# Substitutions in a nanobody against a GntR-family regulator

Target, a GntR-family transcriptional regulator from Streptosporangium, possibly one domain of it: MRAATSRWLTGGLVYRQLADRIRAQITAGEYPRGSTLPSEPALAERFRVARSTVRRGLALLEGEGLITALPGRGRVVNDPDQETGPAYRYQVIANDLREQIRTGALVAGARLPSETALRRHHGASRNTVRQALDELRHEGLIVAAHGKGRFVRFAPD

Starting nanobody (VHH): EVQLVESGGGVVQPGGSLRLSCAASGFISDDDNVYWYRQAAGIERELIAAILFVEGPEYVDSVKGRFTISRDNSENTMYLQMNSLRAEDTGLYYCATNIQYPDDPGTIYWGQGTLVTVSS

Here is the predicted structure of the unmutated complex.
């Protein structure tokens, strides 16, 4: 069955074929649920493709819900039988809000989306959203006003 | 929908004072944030003072103690009292407001700016 490896398409669809191969490896258990995929350089070496091709292929898998990119941890294979964790999801929410504050899309004093709106937007549990908001509060980026919601704090430095 | 018009800019000597006004044409509630920004030549517009709904009056370090932001709800007007002016305070001064709604960070509205020149 050595001929099977020579059936890879070349040209503009290589990133799709890469995604298909990784998907099959996840399904076959070569990358267990909850595990971290190899780094982009390692995948580029393994499949003999450019790193940009790896990123495109991984973006397809992320869009399909098979993997999730976590800051500082790389890409994790999702586990549909076990919520892949308030921990990694709350970091996604916190990073999204932090970026909006950093770029000025949320100005000083601006009201953050409600917990309900954040739950709906991210498809996340109440506890996951609260963990994200607590992280931002602990960092000094937001302040809660009782009965009024959460607001971007004036940034002293 | 909300229009802001600044006035009170002009030429002043170092150490002098100016009072900037910002008249709003729409209703601005106590829940809405109000700001003064400054833009010096070749520099990005920077926030210098604000009255925030949750935190009250706040100032950047470079103006703290010299500038005072205030508002008069009966006149729908915001003010910036500037004392002990320095050459580096020269720039275009904008008022702004952030009209907020539940579940929405809201919209920021800008004035056209008023020029302050501090020169000997």
């Amino acid at each position: 069955m050595r001929a099977a490896t020579s059936r890879w398409l070349t040209g503009g669809l290589v990133y799709r074929q890469l995604a298909d191969r990784i998907r099959a490896q996840i399904t076959a258990g070569e990358y267990p649920r909850g595990s971290t995929l190899p780094s982009e350089p390692a995948l580029a070496e393994r499949f003999r493709v450019a790193r940009s091709t790896v990123r495109r292929g991984l973006a397809l898998l992320e869009g399909e819900g098979l993997i999730t990119a976590l800051p500082g941890r790389g890409r994790v294979v999702n586990d549909p039988d076990q919520e892949t964790g308030p921990a990694y999801r709350y970091q996604v929410i916190a990073n999204d809000l932090r970026e909006q504050i950093r770029t000025g899309a949320l100005v000083a004093g601006a009201r953050l989306p409600s917990e309900t709106a954040l739950r709906r937007h991210h498809g996340a549990s109440r506890n996951t959203v609260r963990q994200a908001l607590d992280e931002l509060r602990h960092e000094g980026l937001i302040v809660a006003a009782h009965g009024k919601g959460r607001f971007v704090r004036f940034a002293p430095d | 929908e909300v229009q802001l018009v600044e006035s009170g800019g002009g030429v002043v000597q170092p150490g002098g004072s100016l009072r900037l006004s910002c008249a709003a044409s729409g209703f601005i509630s106590d829940d809405d944030n109000v700001y003064w920004y400054r833009q010096a030549a070749g520099i990005e517009r920077e926030l210098i003072a604000a009255i925030l709904f949750v935190e009250g009056p706040e100032y950047v370090d470079s103006v703290k103690g010299r500038f005072t932001i205030s508002r008069d709800n009966s006149e729908n007007t915001m003010y910036l009292q500037m004392n002990s002016l320095r050459a580096e305070d020269t720039g275009l001064y904008y008022c702004a407001t952030n009209i907020q709604y539940p579940d929405d960070p809201g919209t920021i509205y800008w004035g056209q700016g008023t020029l302050v020149t501090v020169s000997s």

The site comprised a target loop around Val107 to Ser114 and neighbouring strand and loop residues between Val143 and Pro156. Numbering is sequential along each chain and follows no antibody scheme. All structures and effects on binding were computed predictions, not measurements.

1. The starting design, as the initial running best, received Leu52Ile/Glu55Gly in CDR2. Leu52 had rested against target Gly109 and Phe154, while Glu55 met target Arg153 and hydrogen-bonded to the Phe154 backbone. Predicted affinity decreased, and the variant could not be placed reliably. Altered branching at 52 or the loss of the glutamate side chain could have been responsible.

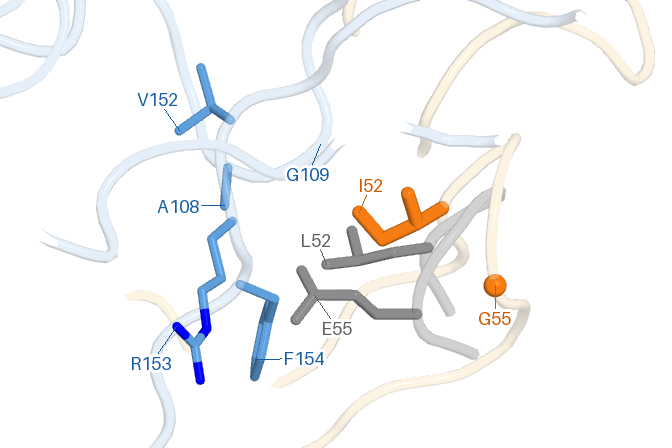
Leu52Ile/Glu55Gly near target Gly109, Arg153 and Phe154, with old side chains gray, new ones orange and target residues blue. Only one of the repeated predictions is pictured each time, with dashes for its possible hydrogen bonds; the text counts only contacts that most of the models share.

2. Asn33Arg/Val54Tyr changed a CDR1 residue that hydrogen-bonded to the target's Gly109 backbone and a CDR2 residue lying against target Ala145 and Phe151. The pair was predicted to be severely damaging. No dependable pose emerged; perhaps one or both larger side chains did not fit.

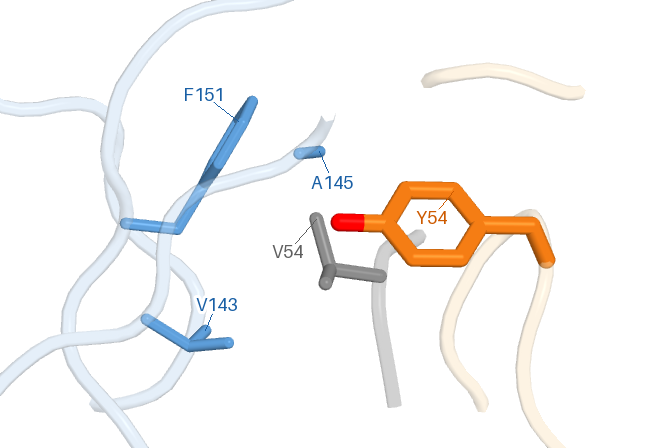
Val54Tyr, overlaid on the earlier pose, near target Val143, Ala145 and Phe151.

3. Leu52Asn placed an amide where leucine had touched target Gly109 and Phe154. Predicted binding was greatly reduced, and the binding geometry became uncertain. A shorter, polar side chain probably covered this nonpolar patch poorly.

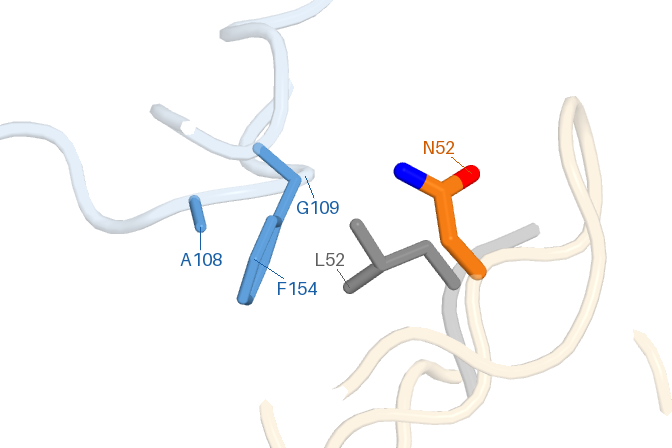
Leu52Asn, overlaid on the earlier pose, near target Ala108, Gly109 and Phe154.

4. Leu52Glu presented a negative charge to the same patch. This variant was predicted to bind far more weakly, again without a trustworthy pose. Burying a carboxylate with no compensating partner is costly, which may explain the result.

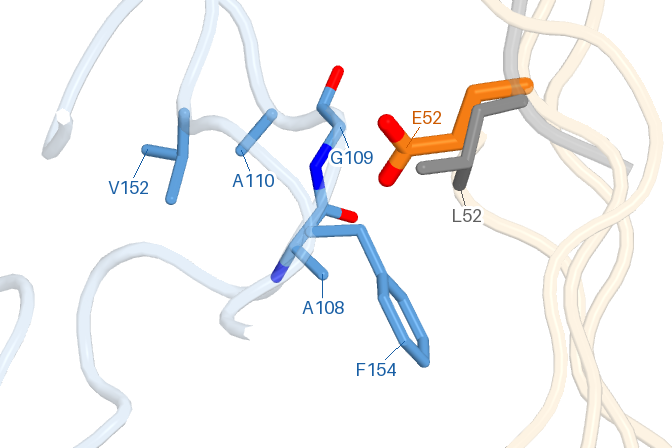
Leu52Glu, overlaid on the earlier pose, near target Gly109, Val152 and Phe154.

5. Asn98Leu replaced a CDR3 residue that leaned on target Val107. Predicted affinity increased, making this the running best. Leu98 lay against target Ala110, binder Gln100 gained packing with target Arg111, and binder Pro105 lost its packing with target Leu106. Leucine plausibly suited these aliphatic surroundings better than an amide.

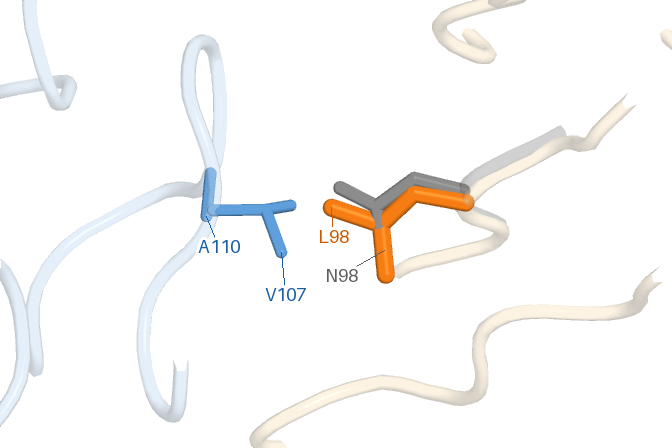
Asn98Leu beside target Val107 and Ala110.

6. Tyr35Ile/Val54Ile altered the CDR1 tyrosine that hydrogen-bonded to the target's Ala108 backbone, along with the valine beside target Ala145 and Phe151. Predicted affinity decreased sharply. Ile35 only grazed Ala108, and Ile54 met target Val143 and Phe151. Binder Ala50 gained contact with target Phe154, while binder Glu55 lost its packing against Arg153. The missing hydrogen bond was a plausible cause, although neither substitution was tested alone.

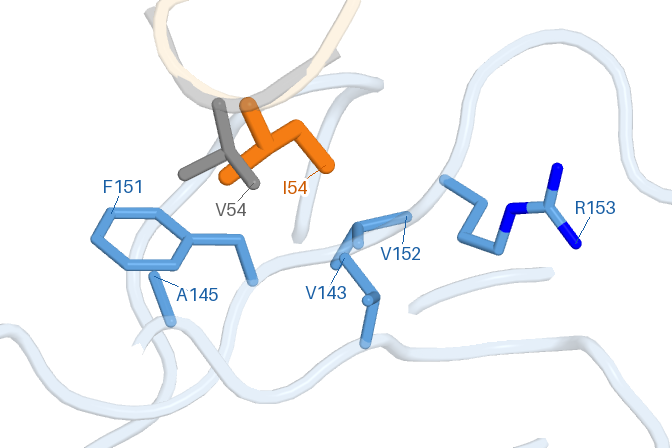
Val54Ile beside target Val143, Ala145 and Phe151.

7. Tyr59His changed a CDR2 residue that only brushed target Phe154 and Pro156. It was predicted to be advantageous and joined Leu98 in the running best. His59 had only a glancing contact with Phe154, so the contacts did not explain the gain.

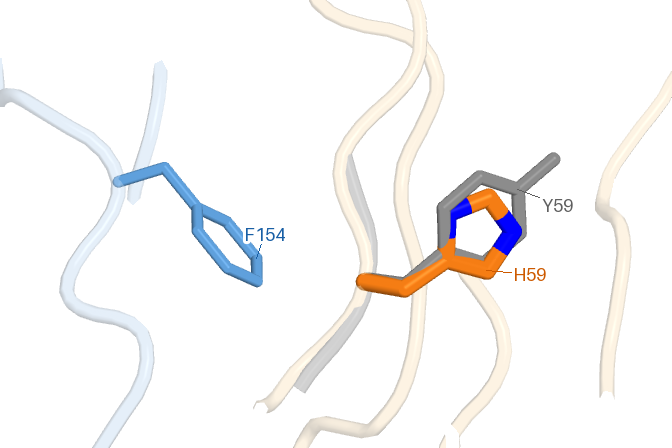
Tyr59His near target Phe154.

8. Asn33Asp exchanged the amide bonded to the target's Gly109 backbone for a similarly sized carboxylate. Predicted binding was reduced. Asp33 merely skimmed target Ala108 to Ala110, and binder Val60 lost a contact with target Asp157. Aspartate lacks asparagine's side-chain hydrogen-bond donor, which this backbone may have needed.

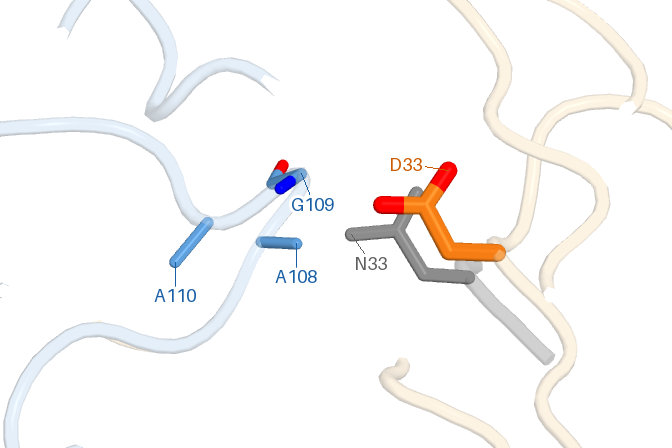
Asn33Asp beside target Ala108, Gly109 and Ala110.

9. Leu52Arg/Glu55Tyr replaced the leucine then touching target Ala108, Gly109 and Phe154, and the glutamate engaging target Val143, Arg153 and the Phe154 backbone. The variant was predicted to bind much more weakly. The pose shifted, with Arg52 retaining only Gly109 and Tyr55 only Val143. Although binder Leu98 reached target Val107 and binder Asp103 reached target Ala117, losing these holds on Phe154 probably mattered more.

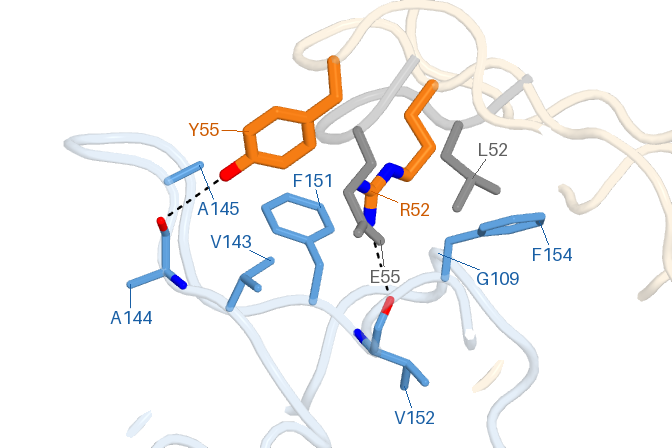
Leu52Arg/Glu55Tyr near target Gly109, Val143 and Phe154.

10. His59Met revisited the position at the fringe of target Phe154. Predicted binding was essentially unchanged, and His59 stayed. Methionine lightly brushed target Phe154 and Pro156, consistent with a peripheral position offering little packing.

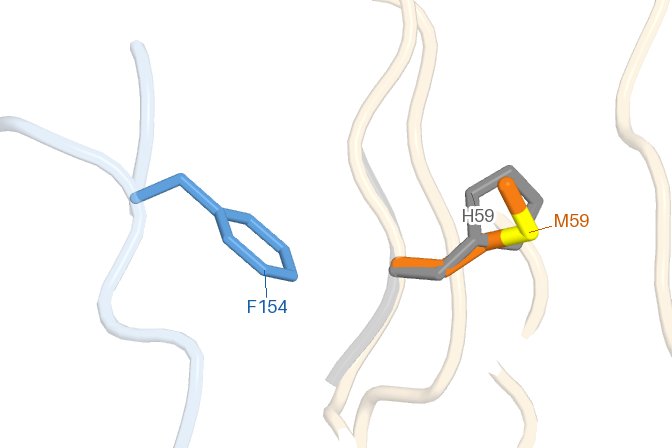
His59Met near target Phe154.

11. Asp103Tyr changed the CDR3 residue that hydrogen-bonded to both the backbone and side chain of target Ser114. Predicted affinity decreased. Tyr103 scarcely reached target Arg111 and Ser114, suggesting that a bulky ring could not replace the compact carboxylate's hydrogen bonds.

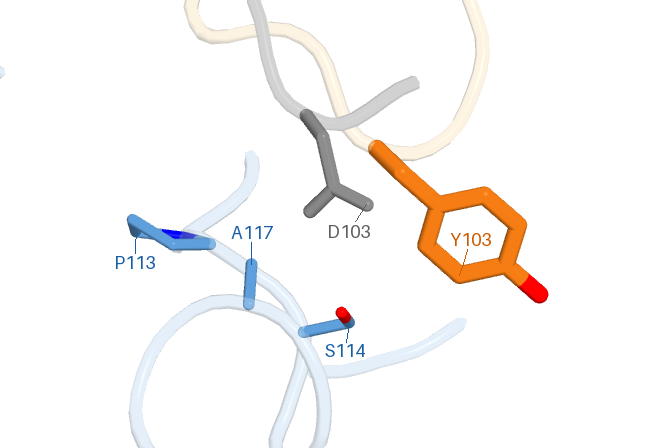
Asp103Tyr near target Pro113, Ser114 and Ala117.

12. Phe53Gln/Glu58Lys altered CDR2, where Phe53 had rested on target Lys148 and Phe151, and Glu58 on target Phe154. The variant was predicted to bind more tightly, and both substitutions entered the running best. Gln53 kept the Phe151 contact and hydrogen-bonded to target Arg111, while Lys58 still lay against Phe154. Binder Leu98 and Asp103 gained contacts with target Val107 and Ala117, respectively. The new hydrogen bond may have helped, but its effect could not be separated from the charge reversal at 58.

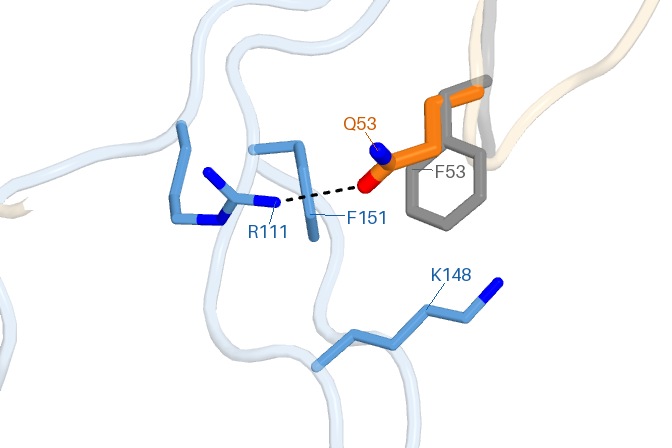
Phe53Gln beside target Arg111, Lys148 and Phe151.

13. Lys58Arg swapped one positive side chain for another against target Phe154. It was predicted to be tolerated, with no clear gain, so Lys58 remained. Arginine made the same contact, presumably because either long side chain could lie along the ring.

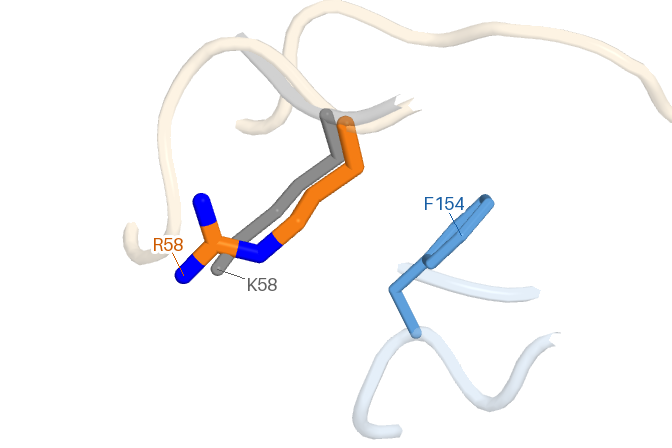
Lys58Arg beside target Phe154.

14. Leu52Met/Pro105Val changed the leucine on target Gly109 and Phe154 and a CDR3 proline that grazed target Ala105 and Leu106. Predicted binding was reduced. Yet Met52 kept its partners and added target Ala108, Val105 settled against Leu106, and binder Ala50 reached Phe154. These contacts did not explain the decline, though greater flexibility at either position might have contributed.

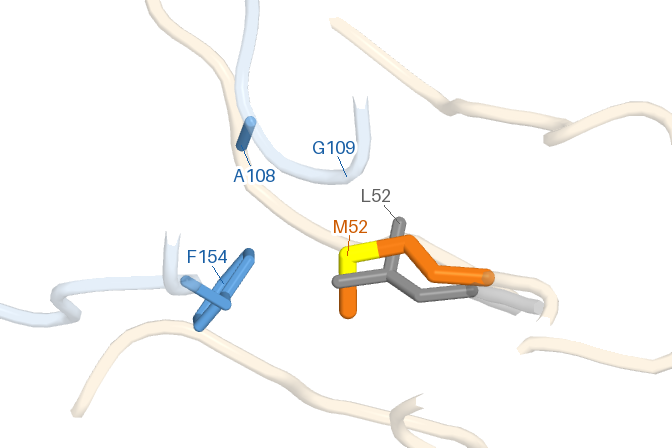
Leu52Met beside target Ala108, Gly109 and Phe154.

15. Asp104Trp replaced a CDR3 residue with no persistent target contact. It was predicted to be damaging. Tryptophan found no steady partner either, while binder Leu98 lost target Val107, and binder Asp103 lost target Ala117 and its bond to the Ser114 backbone. Position 104 therefore seemed to act indirectly, by shaping the loop.

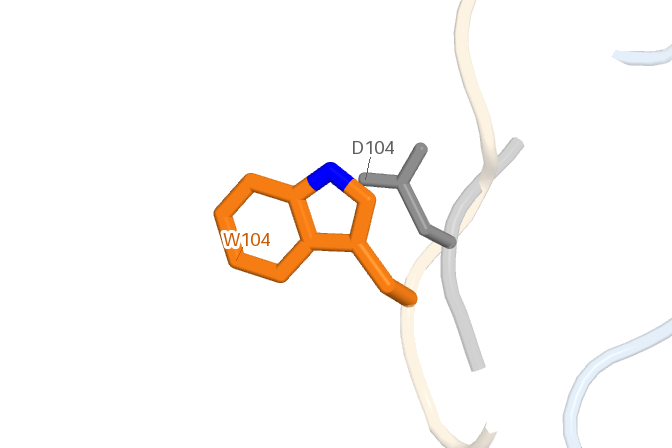
Asp104Trp, with no target residue close enough to be drawn.

16. Leu98Phe put an aromatic ring where leucine touched target Val107 and Ala110. Predicted affinity decreased. Phe98 kept both partners and binder Ala50 reached target Phe154, but binder Gln53 and Gln100 lost packing with target Phe151 and Ala110, respectively. Binder Asp103 also lost its bond to the Ser114 backbone. The larger ring may have nudged the surrounding interface out of alignment.

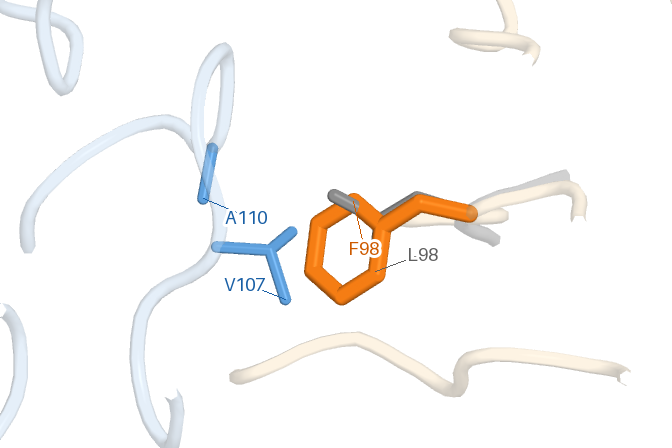
Leu98Phe beside target Val107 and Ala110.

The best design overall was variant 12, carrying Phe53Gln/Glu58Lys/Tyr59His/Asn98Leu. It was predicted to bind far more tightly than the starting nanobody, with moderate confidence in the modelled interface.

Final sequence: EVQLVESGGGVVQPGGSLRLSCAASGFISDDDNVYWYRQAAGIERELIAAILQVEGPKHVDSVKGRFTISRDNSENTMYLQMNSLRAEDTGLYYCATLIQYPDDPGTIYWGQGTLVTVSS

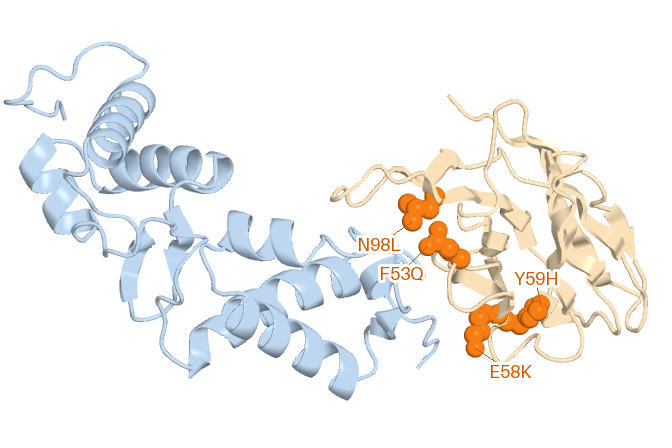
The final complex, with the target pale blue, the binder pale orange and side chains that differ from the start as orange spheres.

The predictions favored a binder that combined well-fitted nonpolar contacts with hydrogen bonds to the target's backbone. Leucine suited binder position 52, against target Gly109 and Phe154, and position 98, against target Val107 and Ala110. Binder Leu47, Val60 and a long side chain at 58, lysine or arginine, also surrounded Phe154, while the small Val54 met target Ala145 and Phe151. Binder Asn33, Tyr35, Glu55, Gln100 and Asp103 supplied the backbone hydrogen bonds. Gln53, reaching target Arg111, was favored together with Lys58, and histidine or methionine served at 59.

The predictions argued against polar or charged residues at 52, aspartate at 33, and aromatic bulk at 98, 103 or 104. Replacing Tyr35 or Glu55 and enlarging Val54 also looked unfavorable, although that evidence came only from paired substitutions.